# Reshaping a minibinder against an ArsR family regulator

The target was a bacterial ArsR family transcriptional regulator, possibly one domain of it: MMYRVFGESPTIKIVEWMLANQEFDHAISEIASGTELNIATTKRNFEPLVAHGVVKVSRILRKDSLYVLDLQNRCTKAIIEFDKQIAKCCENEPEDTV

The starting binder had 82 residues: SKLKKLKKIAKKVFLKAVRKVQDEKGLIVTEVAKMPEKEFDKETEKVMEEMGIKDPEEILILRKLLKKMFRKFKKRMLKKNQ

The site centred on target Phe24, a loop residue surrounded by binder Leu15, Val18, Val29 and Phe73. Around it, target Glu30 hydrogen-bonded to the start of binder helix 2, target Arg59 met helix 1, and target Asn21 and Glu23 met helix 4.

All structures and effects described here were computed, not measured. Every substitution was in the binder, made on the running best and compared with it.

## Val18 to Phe, Asp23 to Glu

In helix 1, Val18 lay against target Phe24 and Asp23 paired with target Arg59. The mutant was predicted to impair binding. Both contacts survived, but binder Arg19 slipped off Arg59, perhaps because the larger side chains shifted the helix.

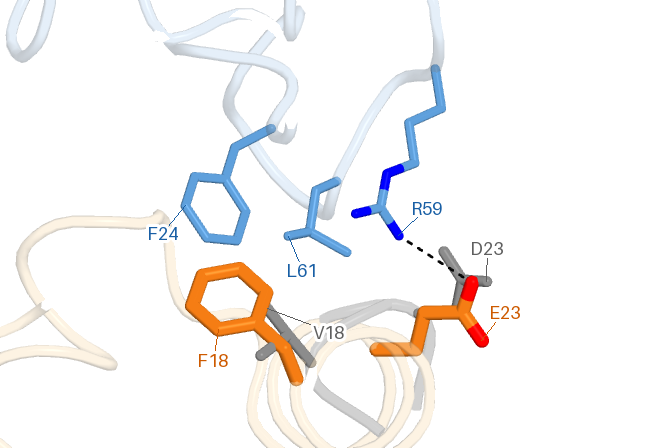
Val18 to Phe and Asp23 to Glu (old side chains gray, new orange), with target Phe24, Arg59 and Leu61 (blue). Here and below, any dashes link polar atoms that lie close in one sampled model; the discussion ignores those that don't recur across predictions.

## Arg19 to Lys, Ile28 to Ser

Arg19 in helix 1 touched target Arg59 despite their like charges; loop residue Ile28 covered target Ala27, Glu30 and Asp64. Predicted binding was impaired. No reliable complex emerged, but serine plausibly offered too little packing surface.

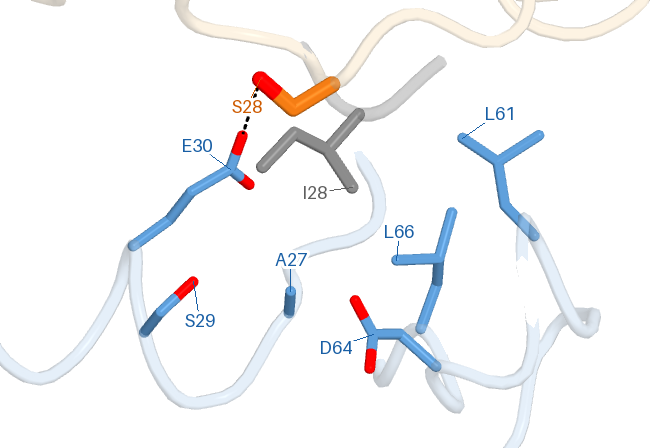
Ile28 to Ser, near target Ala27, Glu30 and Asp64.

## Phe14 to Arg, Arg19 to Leu

Along helix 1, Phe14 grazed target Phe24 and Arg19 leaned on target Arg59. This pair was predicted to impair binding severely. The binder could not be placed confidently, leaving the cause open.

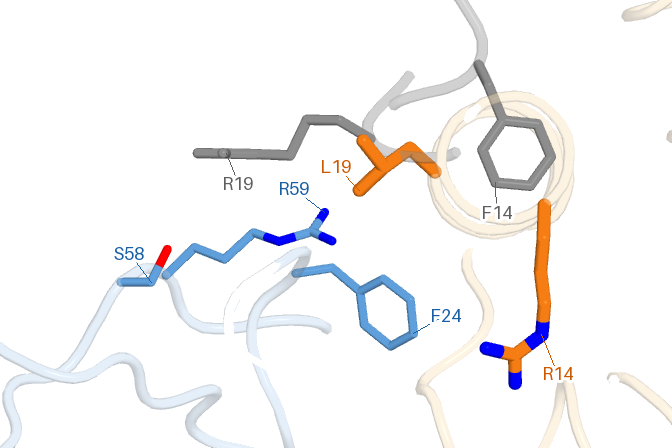
Phe14 to Arg and Arg19 to Leu, with target Phe24 and Arg59.

## Ile28 to Lys, Phe73 to Trp

Ile28 rested on target Ala27, Glu30 and Asp64, and Phe73 in helix 4 on target Phe24. Predicted binding hardly changed. Lys28 formed a salt bridge with Asp64 and Trp73 stayed on Phe24, but binder Arg76 lost its bridge to target Glu23, so gains and losses may have cancelled.

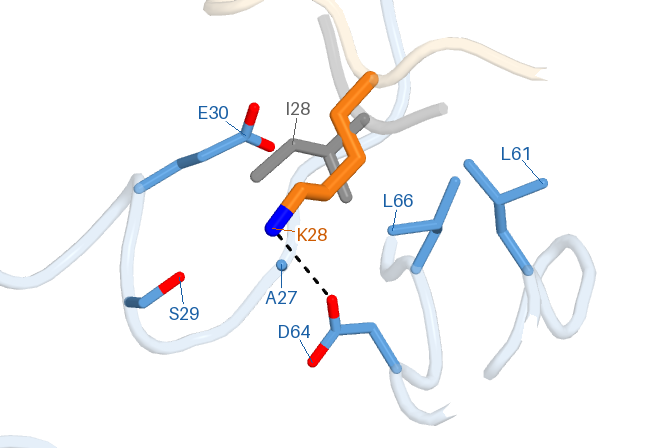
Ile28 to Lys, near target Glu30, Asp64 and Leu66.

## Arg19 to Phe, Leu27 to Met

Arg19 sat against target Arg59, while loop residue Leu27 brushed target Leu61. The computed effect was neutral. Phe19 reached target Phe24, Met27 stayed peripheral, and binder Glu31 paired with target Arg62, without evident net benefit.

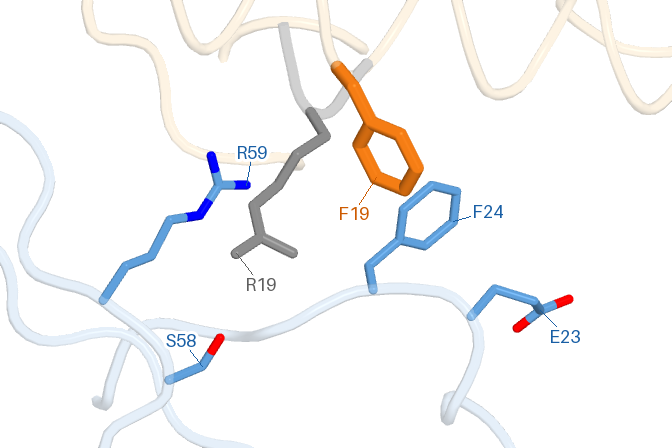
Arg19 to Phe, with target Phe24 and Arg59.

## Asp23 to Trp, Val29 to Trp

Asp23 bridged to target Arg59. Val29, opening helix 2, touched target Phe24 and hydrogen-bonded through its backbone to target Glu30. The substitutions were predicted to impair binding greatly. There was no trustworthy pose; a sacrificed charge pair and crowding by tryptophan were both plausible causes.

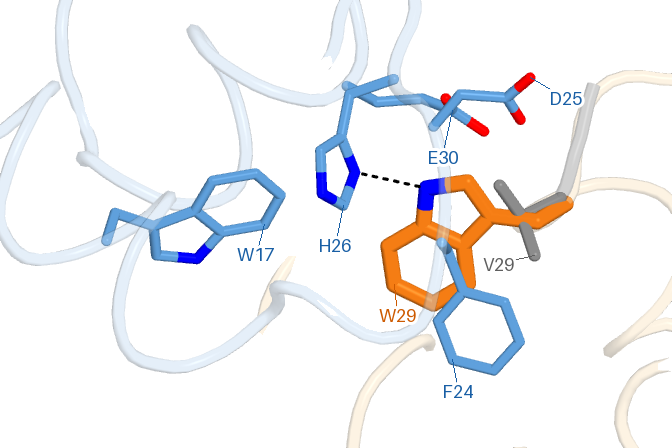
Val29 to Trp, near target Phe24, His26 and Glu30.

## Leu15 to Phe, Gln22 to Asp

In helix 1, Leu15 contacted target Phe24 and Gln22 hydrogen-bonded to target Arg59. The prediction was impaired binding. The complex was too uncertain to interpret, though phenylalanine may have fitted poorly where an aliphatic side chain had been.

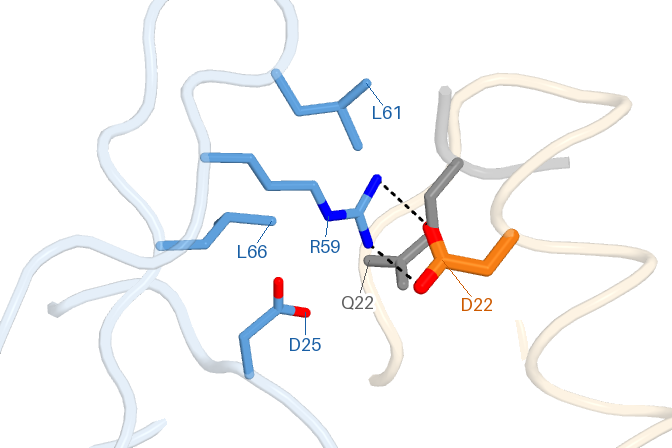
Gln22 to Asp, near target Asp25 and Arg59.

## Val29 to Ser, Arg76 to Lys

Val29 met target Phe24 and Glu30, while Arg76 in helix 4 bonded to target Asn21 and Glu23. This mutant was predicted to impair binding. No dependable arrangement emerged, but serine would probably cover the aromatic ring less well than valine.

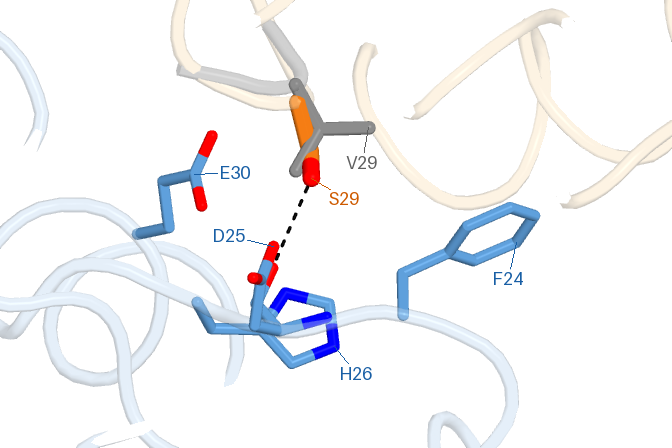
Val29 to Ser, with target Phe24 and Glu30.

## Lys11 to Glu, Ile28 to Leu

Lys11 in helix 1 had no lasting partner; Ile28 lay on target Ala27, Glu30 and Asp64. Predicted binding improved, and the mutant replaced the starting design as the running best. Leu28 kept those neighbours, Glu11 stayed free, and binder Leu15 gained contact with target Glu23. Leucine's branching may have fitted better, although the charge reversal could also have contributed.

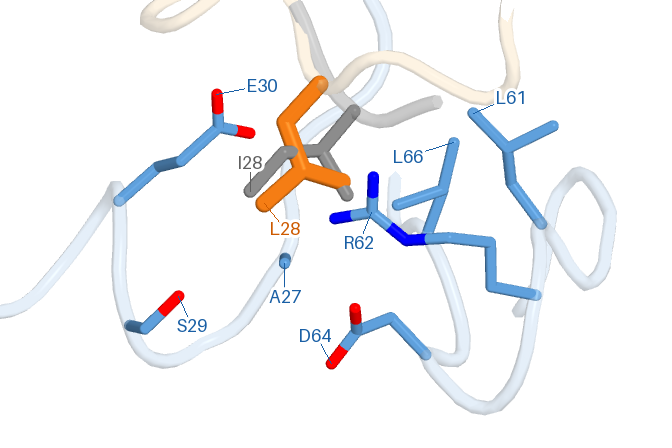
Ile28 to Leu, near target Ala27, Glu30 and Asp64.

## Val29 to Ile, Asn81 to Tyr

Val29 engaged target Phe24 and Glu30, whereas Asn81 in the tail made no persistent contact. The pair was predicted to impair binding. Ile29 preserved valine's interactions and Tyr81 found no partner. Binder Lys80 left target Glu36, but the contacts explained little else.

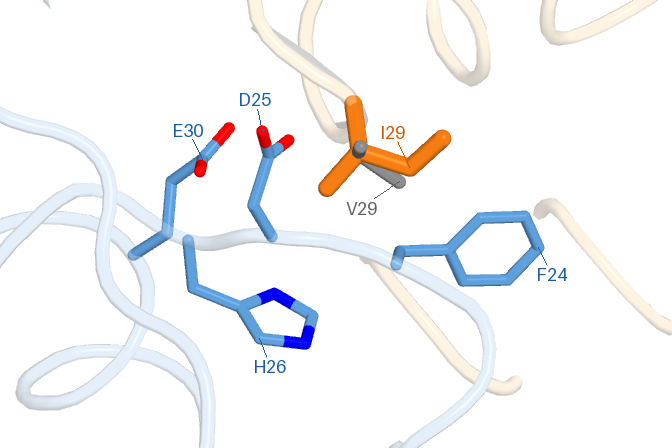
Val29 to Ile, with target Phe24 and Glu30.

## Leu27 to Trp, Val29 to His, Thr30 to Gly

Leu27 skimmed target Leu61 and Arg62, Val29 met target Phe24 and Glu30, and Thr30 held that glutamate through backbone and side chain. Modelled binding was badly impaired. Trp27 stayed marginal and His29 bonded to Glu30, but Gly30 almost let go. Glycine lacks a hydroxyl and may also have loosened helix 2.

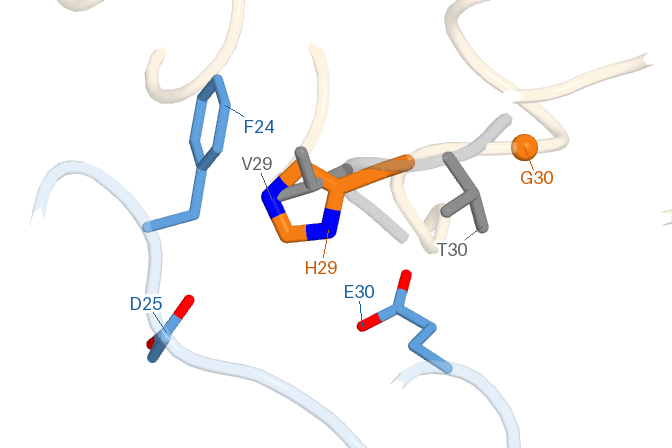
Val29 to His and Thr30 to Gly, with target Phe24 and Glu30.

## Leu15 to Ile, Lys79 to Pro

Leu15 touched target Glu23 and Phe24; Lys79, beyond helix 4, had no stable contact. The mutant was predicted to improve binding and was carried forward. Ile15 kept the same partners, while Pro79 settled on target Ser33, Gly34 and Glu36, and binder Met77 reached target Trp17, His26 and Ser33. Proline's rigidity may have ordered the tail, though its effect was not isolated.

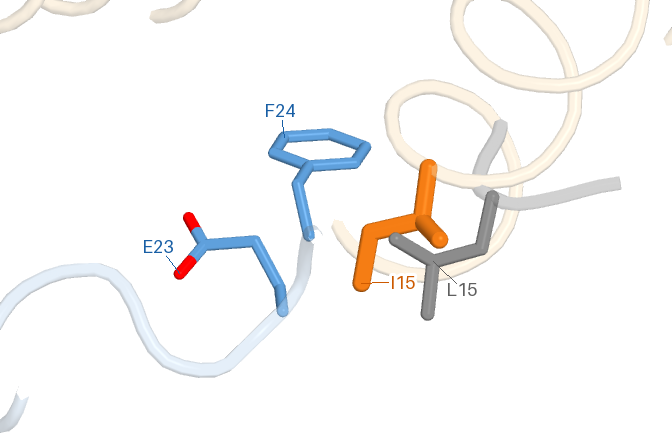
Leu15 to Ile, with target Glu23 and Phe24.

## Arg19 to Lys, Thr30 to Ser, Arg76 to Met

Arg19 now bonded to the backbone of target Glu23, and Thr30 to target Glu30. Arg76 engaged target Asn21, Glu23 and the Trp17 backbone. Predicted binding improved, giving a new running best.

Lys19 kept its bond and added packing against target Phe24, Ser30 retained threonine's interactions, and Met76 kept only the backbone bond. Binder Leu28 reached target Leu66, while binder Asp23 lost target Arg59. Better packing may have outweighed the lost salt bridges, which often contribute little when exposed to water.

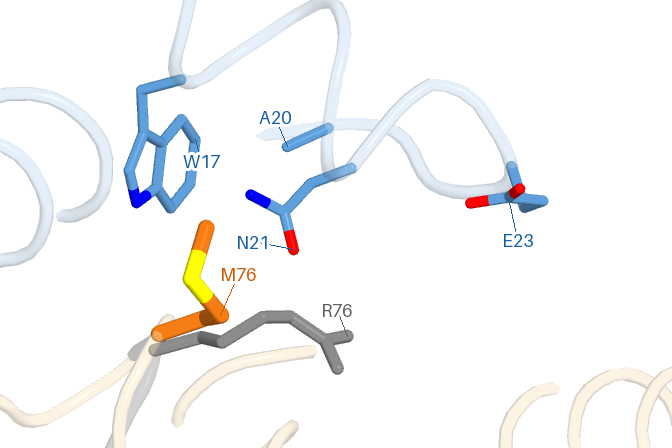
Arg76 to Met, near target Trp17, Asn21 and Glu23.

## Leu28 to Met, Glu31 to Gly

Leu28 nestled against target Glu30, Leu61 and Leu66, and Glu31 in helix 2 paired with target Arg62. The substitutions were predicted to impair binding sharply. Met28 traded the leucines for target Ala27 and Asp64, the salt bridge vanished, and binder Pro79 disengaged. Such distant changes suggested that the whole binder had shifted.

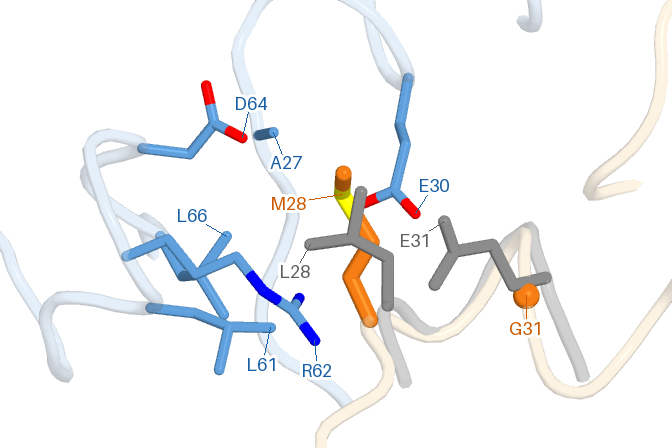
Leu28 to Met and Glu31 to Gly, with target Glu30, Leu61, Arg62 and Leu66.

## Phe14 to Lys, Lys19 to Met

Phe14 lightly touched target Phe24; Lys19 lay on that ring and bonded to the backbone of target Glu23. Computed binding was impaired. Lys14 gained a salt bridge to Glu23, but Met19 lost the hydrogen bond and binder Glu11 came near the same glutamate, possibly repelling it.

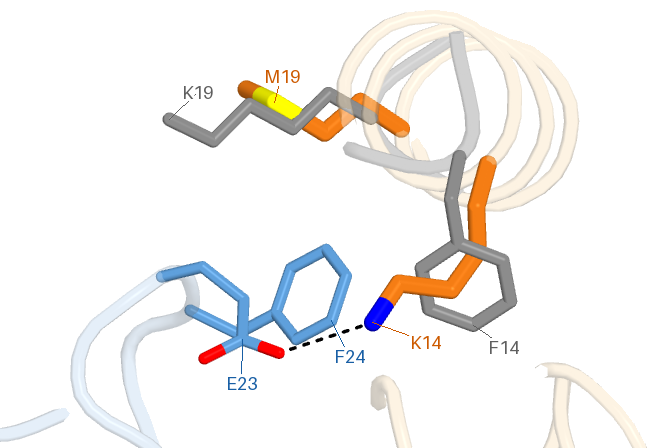
Phe14 to Lys and Lys19 to Met, with target Glu23 and Phe24.

## Ile15 to Ser, Gly26 to Met

Ile15 covered target Glu23 and Phe24, and loop residue Gly26 made a backbone hydrogen bond to target Arg62. A large impairment of binding was predicted. Met26 kept that bond, but Ser15 left Phe24 and hydrogen-bonded to Glu23, while helix 4 lost target Trp17. Uncovering these aromatic residues probably cost more than new polar contacts returned.

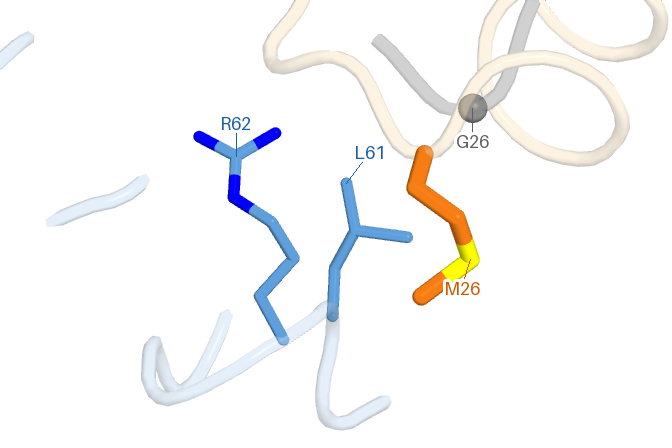
Gly26 to Met, near target Leu61 and Arg62.

## Gln22 to Met, Met77 to Ile

Gln22 now only grazed target Phe24, Asp25 and Arg59, while Met77 in helix 4 contacted target Trp17, Asn21 and His26. The mutant was predicted to improve binding and became the running best. Met22 remained marginal and Ile77 kept only Trp17, so the contacts did not explain the gain.

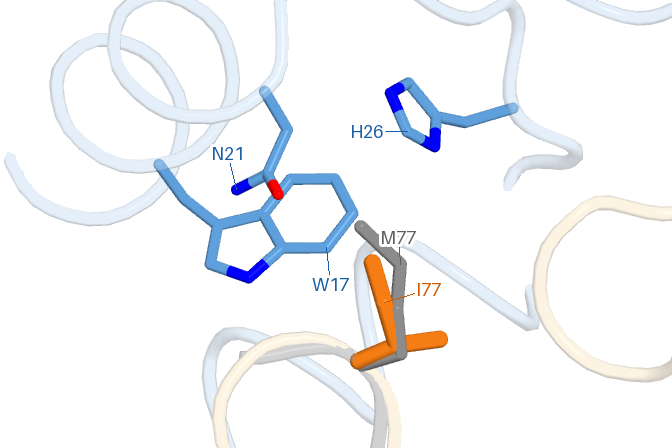
Met77 to Ile, near target Trp17, Asn21 and His26.

## Ile15 to Leu, Val18 to Ile, Leu28 to Lys

Ile15 and Val18 flanked target Phe24, and Leu28 met target Glu30, Leu61 and Leu66. Predicted binding was impaired. Leu15 and Ile18 stayed on Phe24, but binder Lys19 lost its hold on that loop. Lys28 left Leu61 and paired with target Asp64, a gain perhaps offset by repulsion from nearby target Arg62.

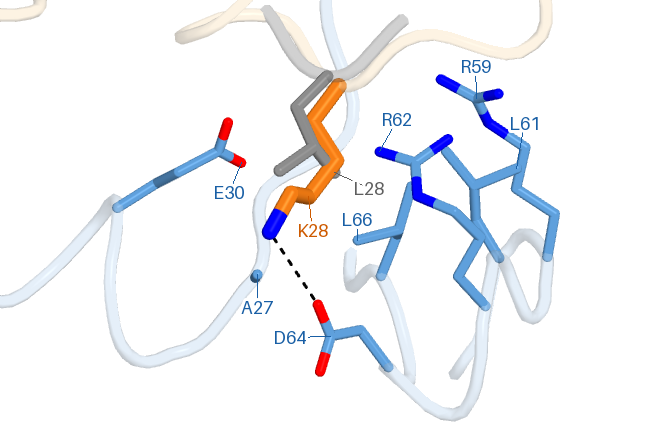
Leu28 to Lys, with target Leu61, Arg62 and Asp64.

## The overall best and what the target wanted

The overall best was the mutant that added Gln22 to Met and Met77 to Ile: SKLKKLKKIAEKVFIKAVKKVMDEKGLLVSEVAKMPEKEFDKETEKVMEEMGIKDPEEILILRKLLKKMFRKFKKMILPKNQ

It also carried Glu11, Ile15, Lys19, Leu28, Ser30, Met76 and Pro79. Its interface was confidently modelled, and it was predicted to bind far better than the starting design.

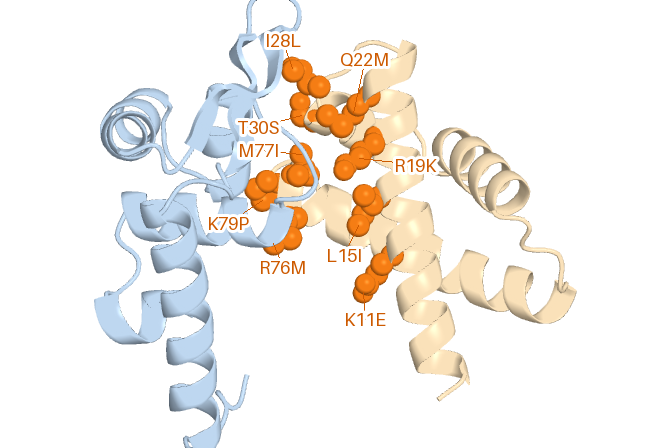
The final complex, with the target pale blue, the binder pale orange and substituted side chains as orange spheres.

Because substitutions came in groups, individual preferences remained inferences. The predictions favored a hydrophobic cradle for target Phe24, built from binder Ile15, Val18, Val29 and Phe73, with Lys19 also bonding to the neighbouring target backbone. Target Glu30 was best served by the backbone opening helix 2 and a small hydroxyl side chain at binder position 30. Beside these, the favored binder placed Leu28 against target Leu61 and Leu66, and held target Arg62 with Glu31 and the Gly26 backbone. Nonpolar binder residues at 76, 77 and 79 extended the interface to target Trp17 and the Ser33 region.

The predictions went against mutants that replaced binder Val29, enlarged Val18, put serine or phenylalanine at 15, added positive charge at 14, or introduced glycine at 30 or 31. Overall, they favored well-fitted packing and preserved backbone hydrogen bonds over additional salt bridges.